Walking a nanobody across the acidic, aromatic face of a CPCC protein

The surface that this binder covers is built mainly from neighboring strands and the loops around them, with two helices contributing at the edges. Acidic side chains sit there among tyrosines and tryptophans, so a binder meets both negative charge and flat rings. The target is a cysteine-rich CPCC protein from Gammaproteobacteria, and the binder is a nanobody. Every structure and every outcome described here was computed, and none was measured in a laboratory.

Target sequence: METCACCGFNTIGEKGCYEICDICYWEDDNVQEADPWFPGGANSPSLYQAQLNFQKFGAMEERFTSNVREPNAEDKRNPKWRSLSVEDKSYCTTPSEIEKVWGTSHSTSYNYWERNA
Starting nanobody sequence: QVQLVESGGGLVQAGDSLRLSCAASGRTITTGVMGWFRQALGKEREFVAVINLDDGSTYYTDSVKGRFTISRDNAKNTVYLQMNSLKPEDTAVYYCARVSRGFDYLYDWRSRVAYWGQGTQVTVSS

The predicted pose of the binder on its target:
């Protein structure tokens, strides 16, 4: 299981396949994960805003609060995952570079929490 | 892995009805967007219909509005396309697909499809 970029739980079966996290309802979108301040992809909020929304509402967007589930004892949170900070913005990939990695071969290369660990 | 298997295609006459099924296996699909697309011989694949499994909303290409209905049965992990008043121009291979919520059904759907079924042939004779 792969890590949901929005909530840090290992809820994603395959990156790059538009799977939706059961816990926060973030849809796995390589473009928005490569550029965490990019809104309007698979998800209306950017990844950064979605993380803030999760902290406030328990979902990546308030309209999905009835669609999500609480994490339970069998859910594993990736211990390396952390929320985004404004300093991470300097590592964003441009939209043209994102088109080159569209597909499965680069789906995890934008795991911002693995940079400068 | 998720696999999508279409069924229900066949040879029919103009004015007839068919119901296509898209059964998902490997993972239960109850969230996000599923769609039907079609490809006629010698033409590019085109969008037909989508259903958002989160809220049940649907959208159709203009040429099928009022004739085709997309629906789902979550208990059977299956999405359907009810095709009424079939015309010869509906002749195509019909594909089921998993699609992103950011789907732009007019222009950029190709980059928004995660996986396809193998397709089922629908042939409508005059």

Residues are numbered sequentially along each chain, not by an antibody scheme. On the target, Y18, E19, I20, Y25, W26 and E27 lie in strands; C17, D22, G41, A42, N43, F64 and W102 lie in loops; N67 and E99 lie in helices. The starting nanobody reached them with CDR1, CDR2 and a long CDR3. Its R101, in CDR3, was the busiest residue: it paired with E27, hydrogen-bonded to N43 and the backbone of Y25, and packed against I20 and F64. This design was the first current lead.

1. Round 1 made one swap in CDR1, R27M. It was disfavored by the calculation, so the starting design remained the current lead. The binder's R27 had formed a salt bridge with the target's E19. With methionine there, the model no longer settled on a pose it could trust, so new contacts cannot be read. A likely reason is that methionine has no charge to offer E19.

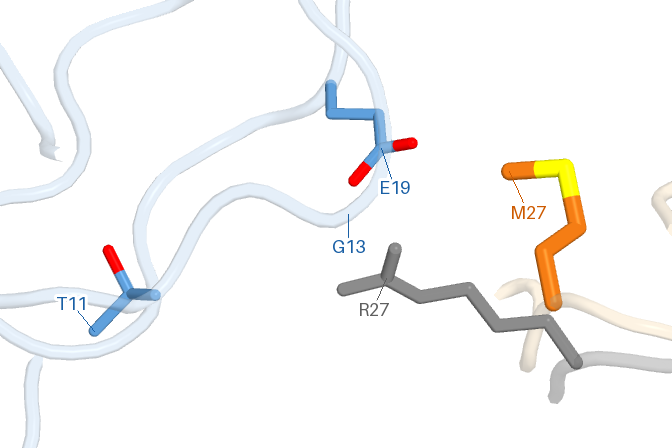
Close-up of R27M, with the old side chain in gray, the new one in orange and the target's T11, G13 and E19 in blue. In every panel, a dashed line is a polar contact in that particular model; some don't hold up in repeat predictions, and the text doesn't count them.

2. Round 2 combined D54M in CDR2 with R101W in CDR3. The pair ranked worse, and the current lead did not change. D54 had hydrogen-bonded to the target's Y25 and packed against it, while R101 had held the network around E27 described above. The model gave no reliable placement for either new side chain. Both swaps removed a charge from a polar contact, which may have hurt, but the round cannot divide the blame.

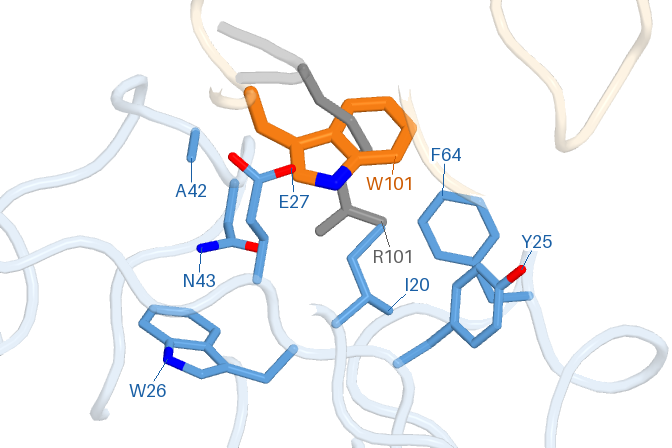
Close-up of R101W, with the target's I20, Y25, W26, E27, A42, N43 and F64.

3. Round 3 tried S111D in CDR3. It was predicted to bind about as well as its parent, and the current lead was kept. The backbone of S111 had hydrogen-bonded to the target's Y18, and its side chain had rested against W102. D111 kept only a marginal contact with Y18. The contacts do not explain why losing so much cost so little.

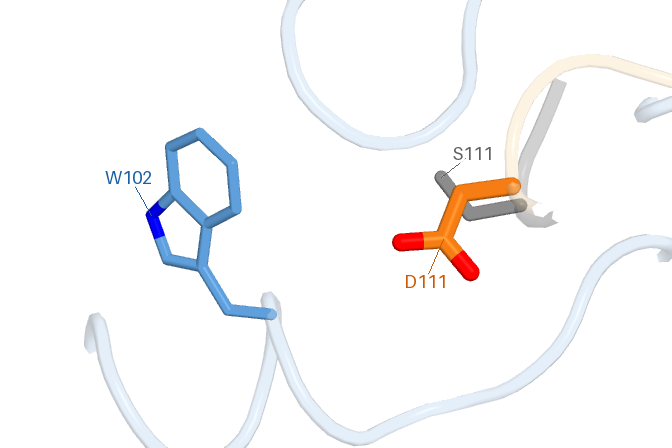
Close-up of S111D beside the target's W102.

4. Round 4 paired R27Y in CDR1 with S100A in CDR3. The double swap was predicted to weaken binding and was set aside. R27 had its salt bridge with E19; S100 packed on the target's Y18 and hydrogen-bonded to E27. Again the model found no dependable pose. Tyrosine lacks arginine's charge and alanine lacks serine's hydroxyl, so either loss could have contributed.

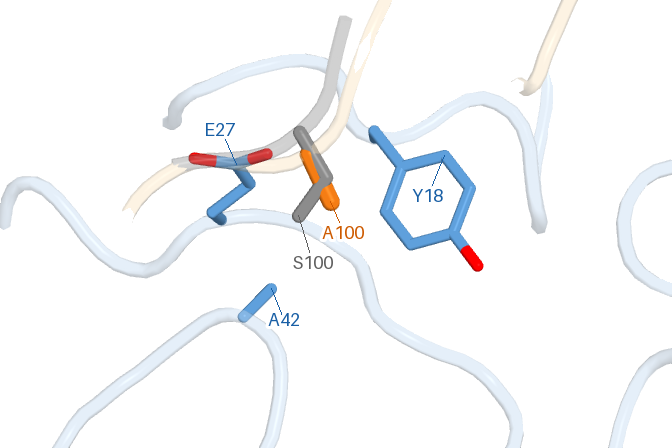
Close-up of S100A, with the target's Y18, E27 and A42.

5. Round 5 placed two arginines, T31R in CDR1 and S111R in CDR3. Together they were predicted to strengthen binding, and this design became the current lead. T31 had only packed on the target's I20 and Y25. R31 kept those contacts and added a salt bridge with D22 and a hydrogen bond to the backbone of N67. R111 kept the backbone hydrogen bond to Y18 and the packing on W102, and gained a salt bridge with E99. In exchange, R101 lost its packing on I20, and the binder's R112 lost a salt bridge with D29. Positive charge facing acidic residues probably helped, though the two swaps were not tested apart.

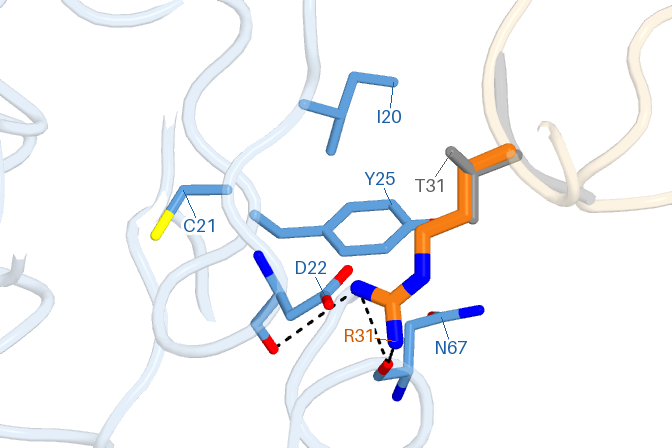
Close-up of T31R, with the target's I20, C21, D22, Y25 and N67.

6. Round 6 made two small changes in CDR1, I29V and T30S. The model saw no real difference, and the current lead stood. Neither position had a steady contact with the target before or after, which fits the flat result. The one recorded loss was R31's packing on I20.

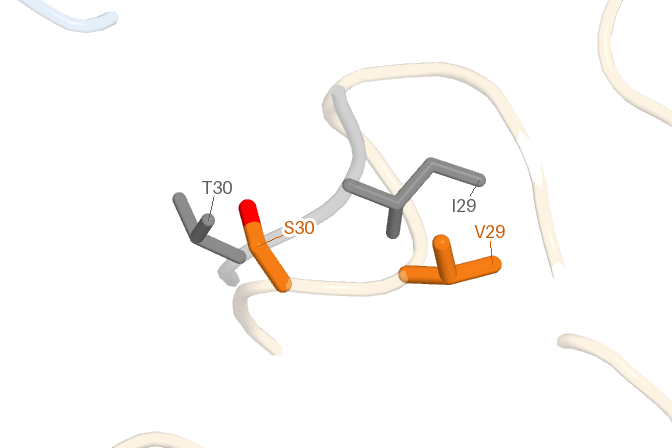
Close-up of I29V and T30S, where no target residue is close enough to be drawn.

7. Round 7 swapped both of the arginines from round 5, as R31V in CDR1 and R111N in CDR3. This version was less likely to bind, by the model, and was not carried forward. V31 kept only the packing on I20, without the salt bridge to D22 or the hydrogen bond to N67. N111 kept its backbone hydrogen bond to Y18 and its packing on W102, but not the salt bridge to E99. Losing two charge pairs is a plausible cause, with the shares of each swap unknown.

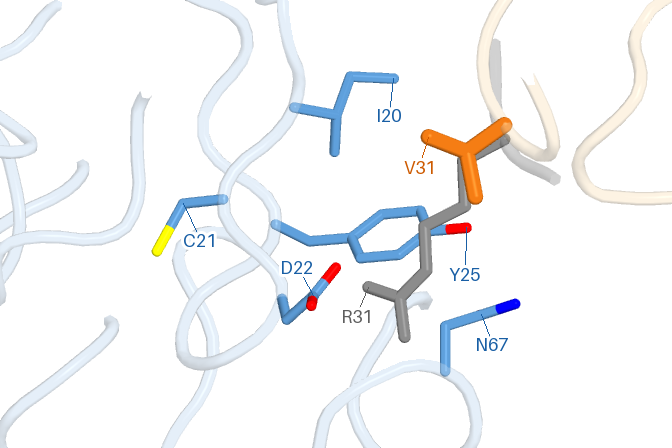
Close-up of R31V, with the target's I20, C21, D22, Y25 and N67.

8. Round 8 tried G102I in CDR3. It ranked level with the current lead, which was retained. G102 had made only slight contact with the target's G41 and A42, whereas I102 packed on A42 and N43. Meanwhile R101 gained packing on Y25 and lost it on F64. The added nonpolar contact may simply have been too small to matter.

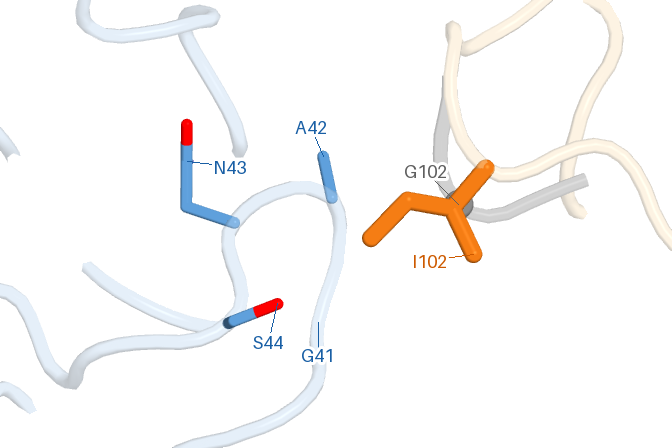
Close-up of G102I, with the target's G41, A42, N43 and S44.

9. Round 9 tested R112W, also in CDR3. The swap was favored by the calculation, and the design carrying it became the current lead. R112 had been packing on the target's W102 and no longer had an acidic partner. W112 packed on G41 instead, while the binder's Y115 lost its packing on C17. A large aromatic ring may suit this spot better than an unpaired charge, but the listed contacts account for only part of the gain.

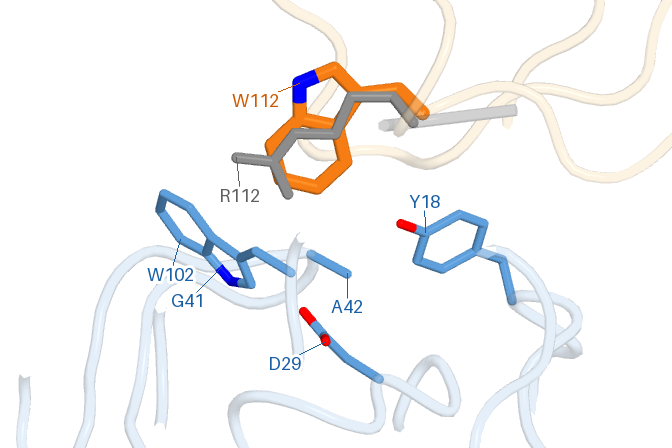
Close-up of R112W, with the target's Y18, D29, G41, A42 and W102.

10. Round 10 returned to position 100 in CDR3 with S100R. The variant was predicted to bind more weakly, so the current lead held. S100 had packed on Y18 and hydrogen-bonded to E27. R100 hydrogen-bonded to Y18 and packed on Y18, A42 and W102, but its link to E27 was gone. The whole pose shifted: R111 lost its backbone hydrogen bond to Y18 and W112 its packing on G41, while R27 gained packing on G13. The bulk of arginine may have disturbed a closely fitted region.

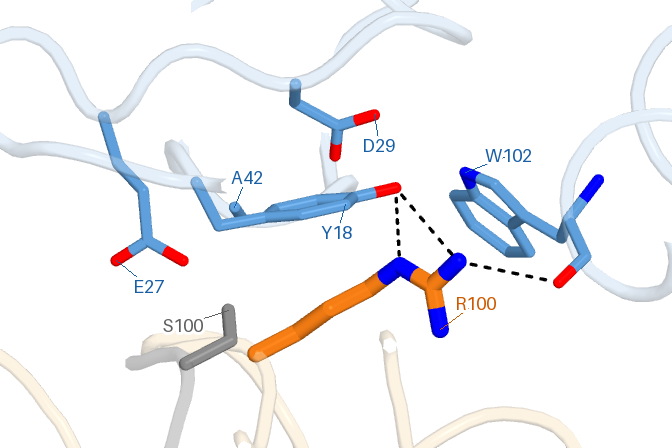
Close-up of S100R, with the target's Y18, E27, D29, A42 and W102.

11. Round 11 joined R31Y in CDR1 to D54E in CDR2. The combination ranked far worse and was dropped. Y31 still packed on I20 and Y25, but R31's salt bridge with D22 disappeared. E54 packed on Y25 without the hydrogen bond D54 had made there, and without its packing on F64. The pose moved as well. Loss of the positive charge facing D22 is one likely factor, but this round alone cannot separate the two swaps.

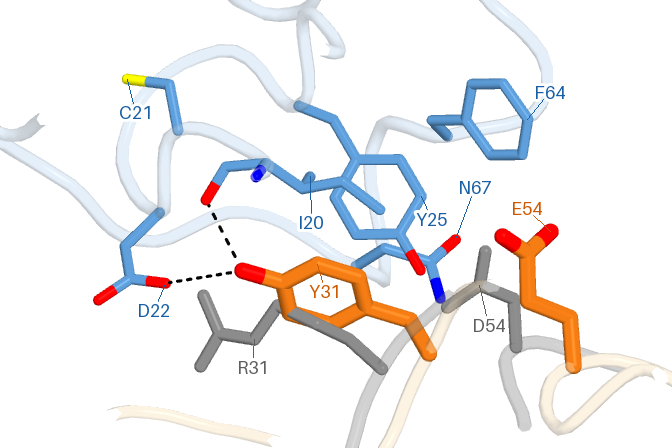
Close-up of R31Y and D54E, with the target's I20, C21, D22, Y25, F64 and N67.

12. Round 12 combined V33R in CDR1 with W112Q in CDR3. The pair was disfavored by the calculation, leaving the current lead in place. Position 33 had no steady target contact with either residue. Q112 only grazed Y18, where W112 had packed on G41. R27 and R98 gained some packing, yet the ranking still fell. The lost aromatic surface at 112 may matter, though V33R could also have contributed.

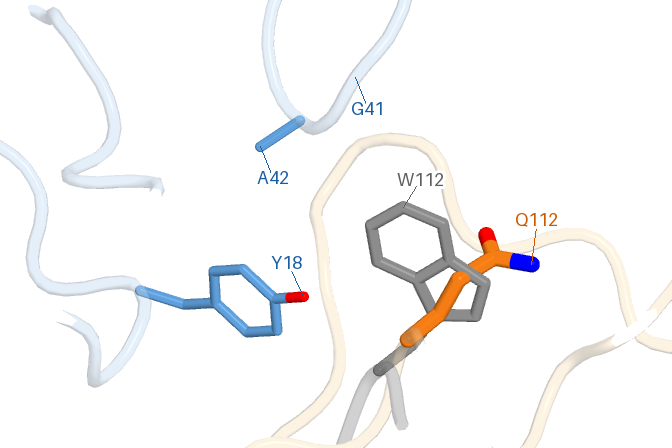
Close-up of W112Q, with the target's Y18, G41 and A42.

13. Round 13 made D54E in CDR2 on its own. By the model it was more likely to bind, and it became the current lead. E54 kept the hydrogen bond to Y25 and the packing on it, but not D54's packing on F64. Nearby, R31 gained packing on D22 and a hydrogen bond to the backbone of N67, while R101 exchanged packing on F64 for packing on Y25. Glutamate keeps the negative charge on a longer side chain, which may have let these neighbors settle better.

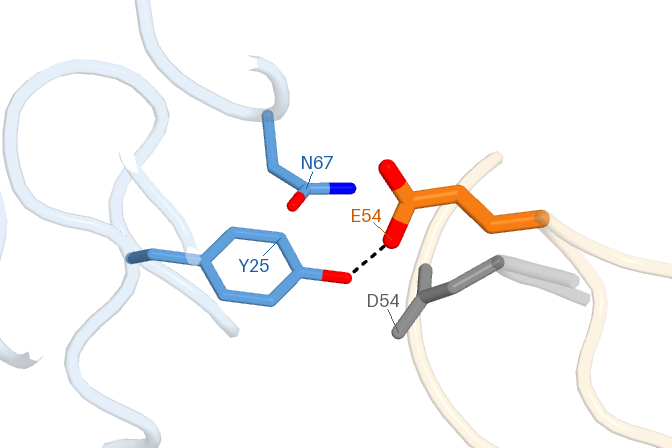
Close-up of D54E, with the target's Y25 and N67.

14. Round 14 tried R31Y in CDR1 with V113I in CDR3. The result was predicted to bind much more weakly, and the current lead was unchanged. Y31 kept its packing on I20 and Y25 but lost both the salt bridge with D22 and the hydrogen bond to N67. Position 113 made only slight contact with Y18 either way. The missing charge at 31 is therefore the likelier cause, though not a proven one.

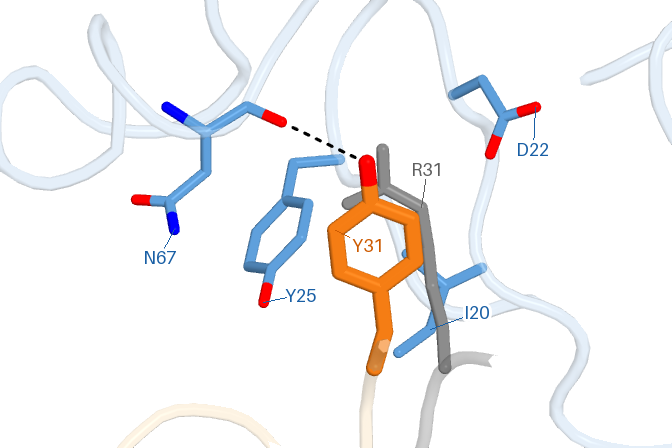
Close-up of R31Y, with the target's I20, D22, Y25 and N67.

15. Round 15 tested S100A in CDR3 alone. It ranked worse than the current lead, which stayed. A100 packed on Y18 and A42 but could not keep serine's hydrogen bond to E27. R101 gained a salt bridge with E27, evidently without making up the difference. The small hydroxyl group appears to be useful here.

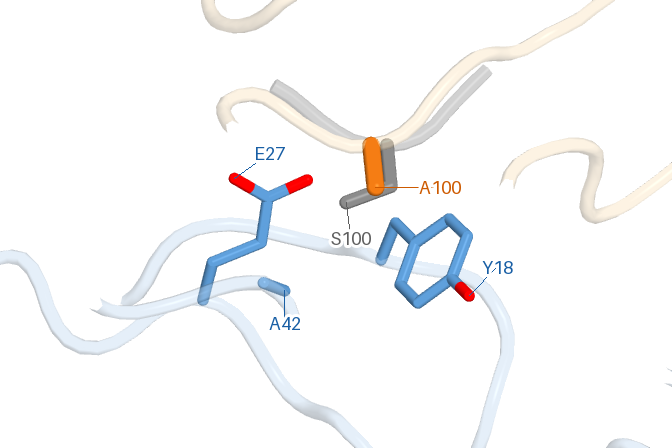
Close-up of S100A, with the target's Y18, E27 and A42.

16. Round 16 tested W112Q in CDR3 alone. It was predicted to weaken binding, and the current lead was kept. W112 had packed on the target's G41 and W102; Q112 scarcely reached Y18. R101 again gained a salt bridge with E27, and again the ranking fell. Glutamine is polar and has no ring, so it probably cannot replace the tryptophan's packing.

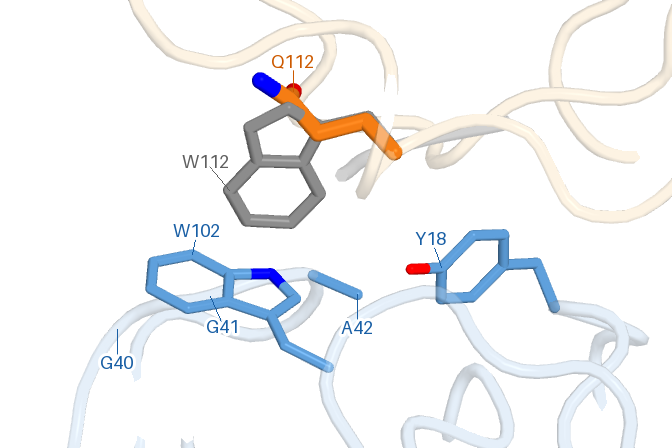
Close-up of W112Q, with the target's Y18, G40, G41, A42 and W102.

The best design overall was the one from round 13, which carries T31R, D54E, S111R and R112W. The model ranked it far better than the starting nanobody, with moderate confidence in its interface.

Best design sequence: QVQLVESGGGLVQAGDSLRLSCAASGRTITRGVMGWFRQALGKEREFVAVINLEDGSTYYTDSVKGRFTISRDNAKNTVYLQMNSLKPEDTAVYYCARVSRGFDYLYDWRRWVAYWGQGTQVTVSS

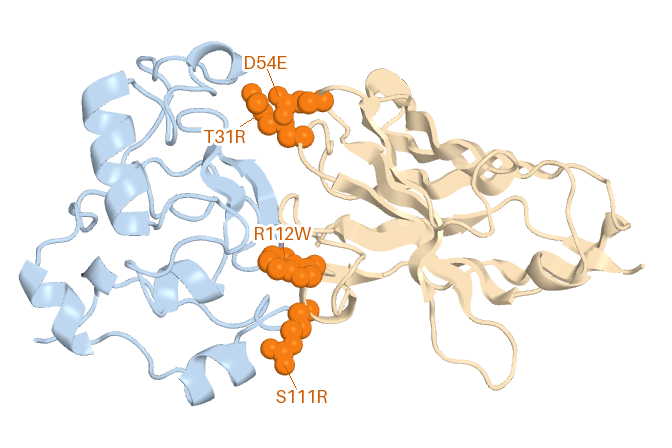
The whole complex, with the target in pale blue, the binder in pale orange and the side chains that differ from the start as orange spheres.

What this target wants from a binder, as far as these predictions go, is positive charge set against its acidic residues and well-placed contacts to its rings. In CDR1, they favor arginine at 27, facing E19, and at 31, facing D22; uncharged replacements ranked worse at both, though at 31 always alongside another swap. In CDR2, they favor an acid at 54 beside Y25, with glutamate ahead of aspartate when tested alone.

In CDR3, serine suits position 100, since both the smaller alanine and the larger arginine ranked worse by themselves. Arginine at 101 holds the center of the interface, but its one replacement was tested together with D54M. Arginine at 111 can pair with E99, although its benefit was never separated from that of R31. Tryptophan is favored at 112 over both arginine and glutamine. Positions 29, 30 and 102 seem tolerant of the swaps tried.

The predictions advise against removing charges that face acidic residues, crowding position 100, or giving up the aromatic ring at 112. They also caution against counting contacts alone: several variants gained a contact to E27 or Y18 and still ranked worse.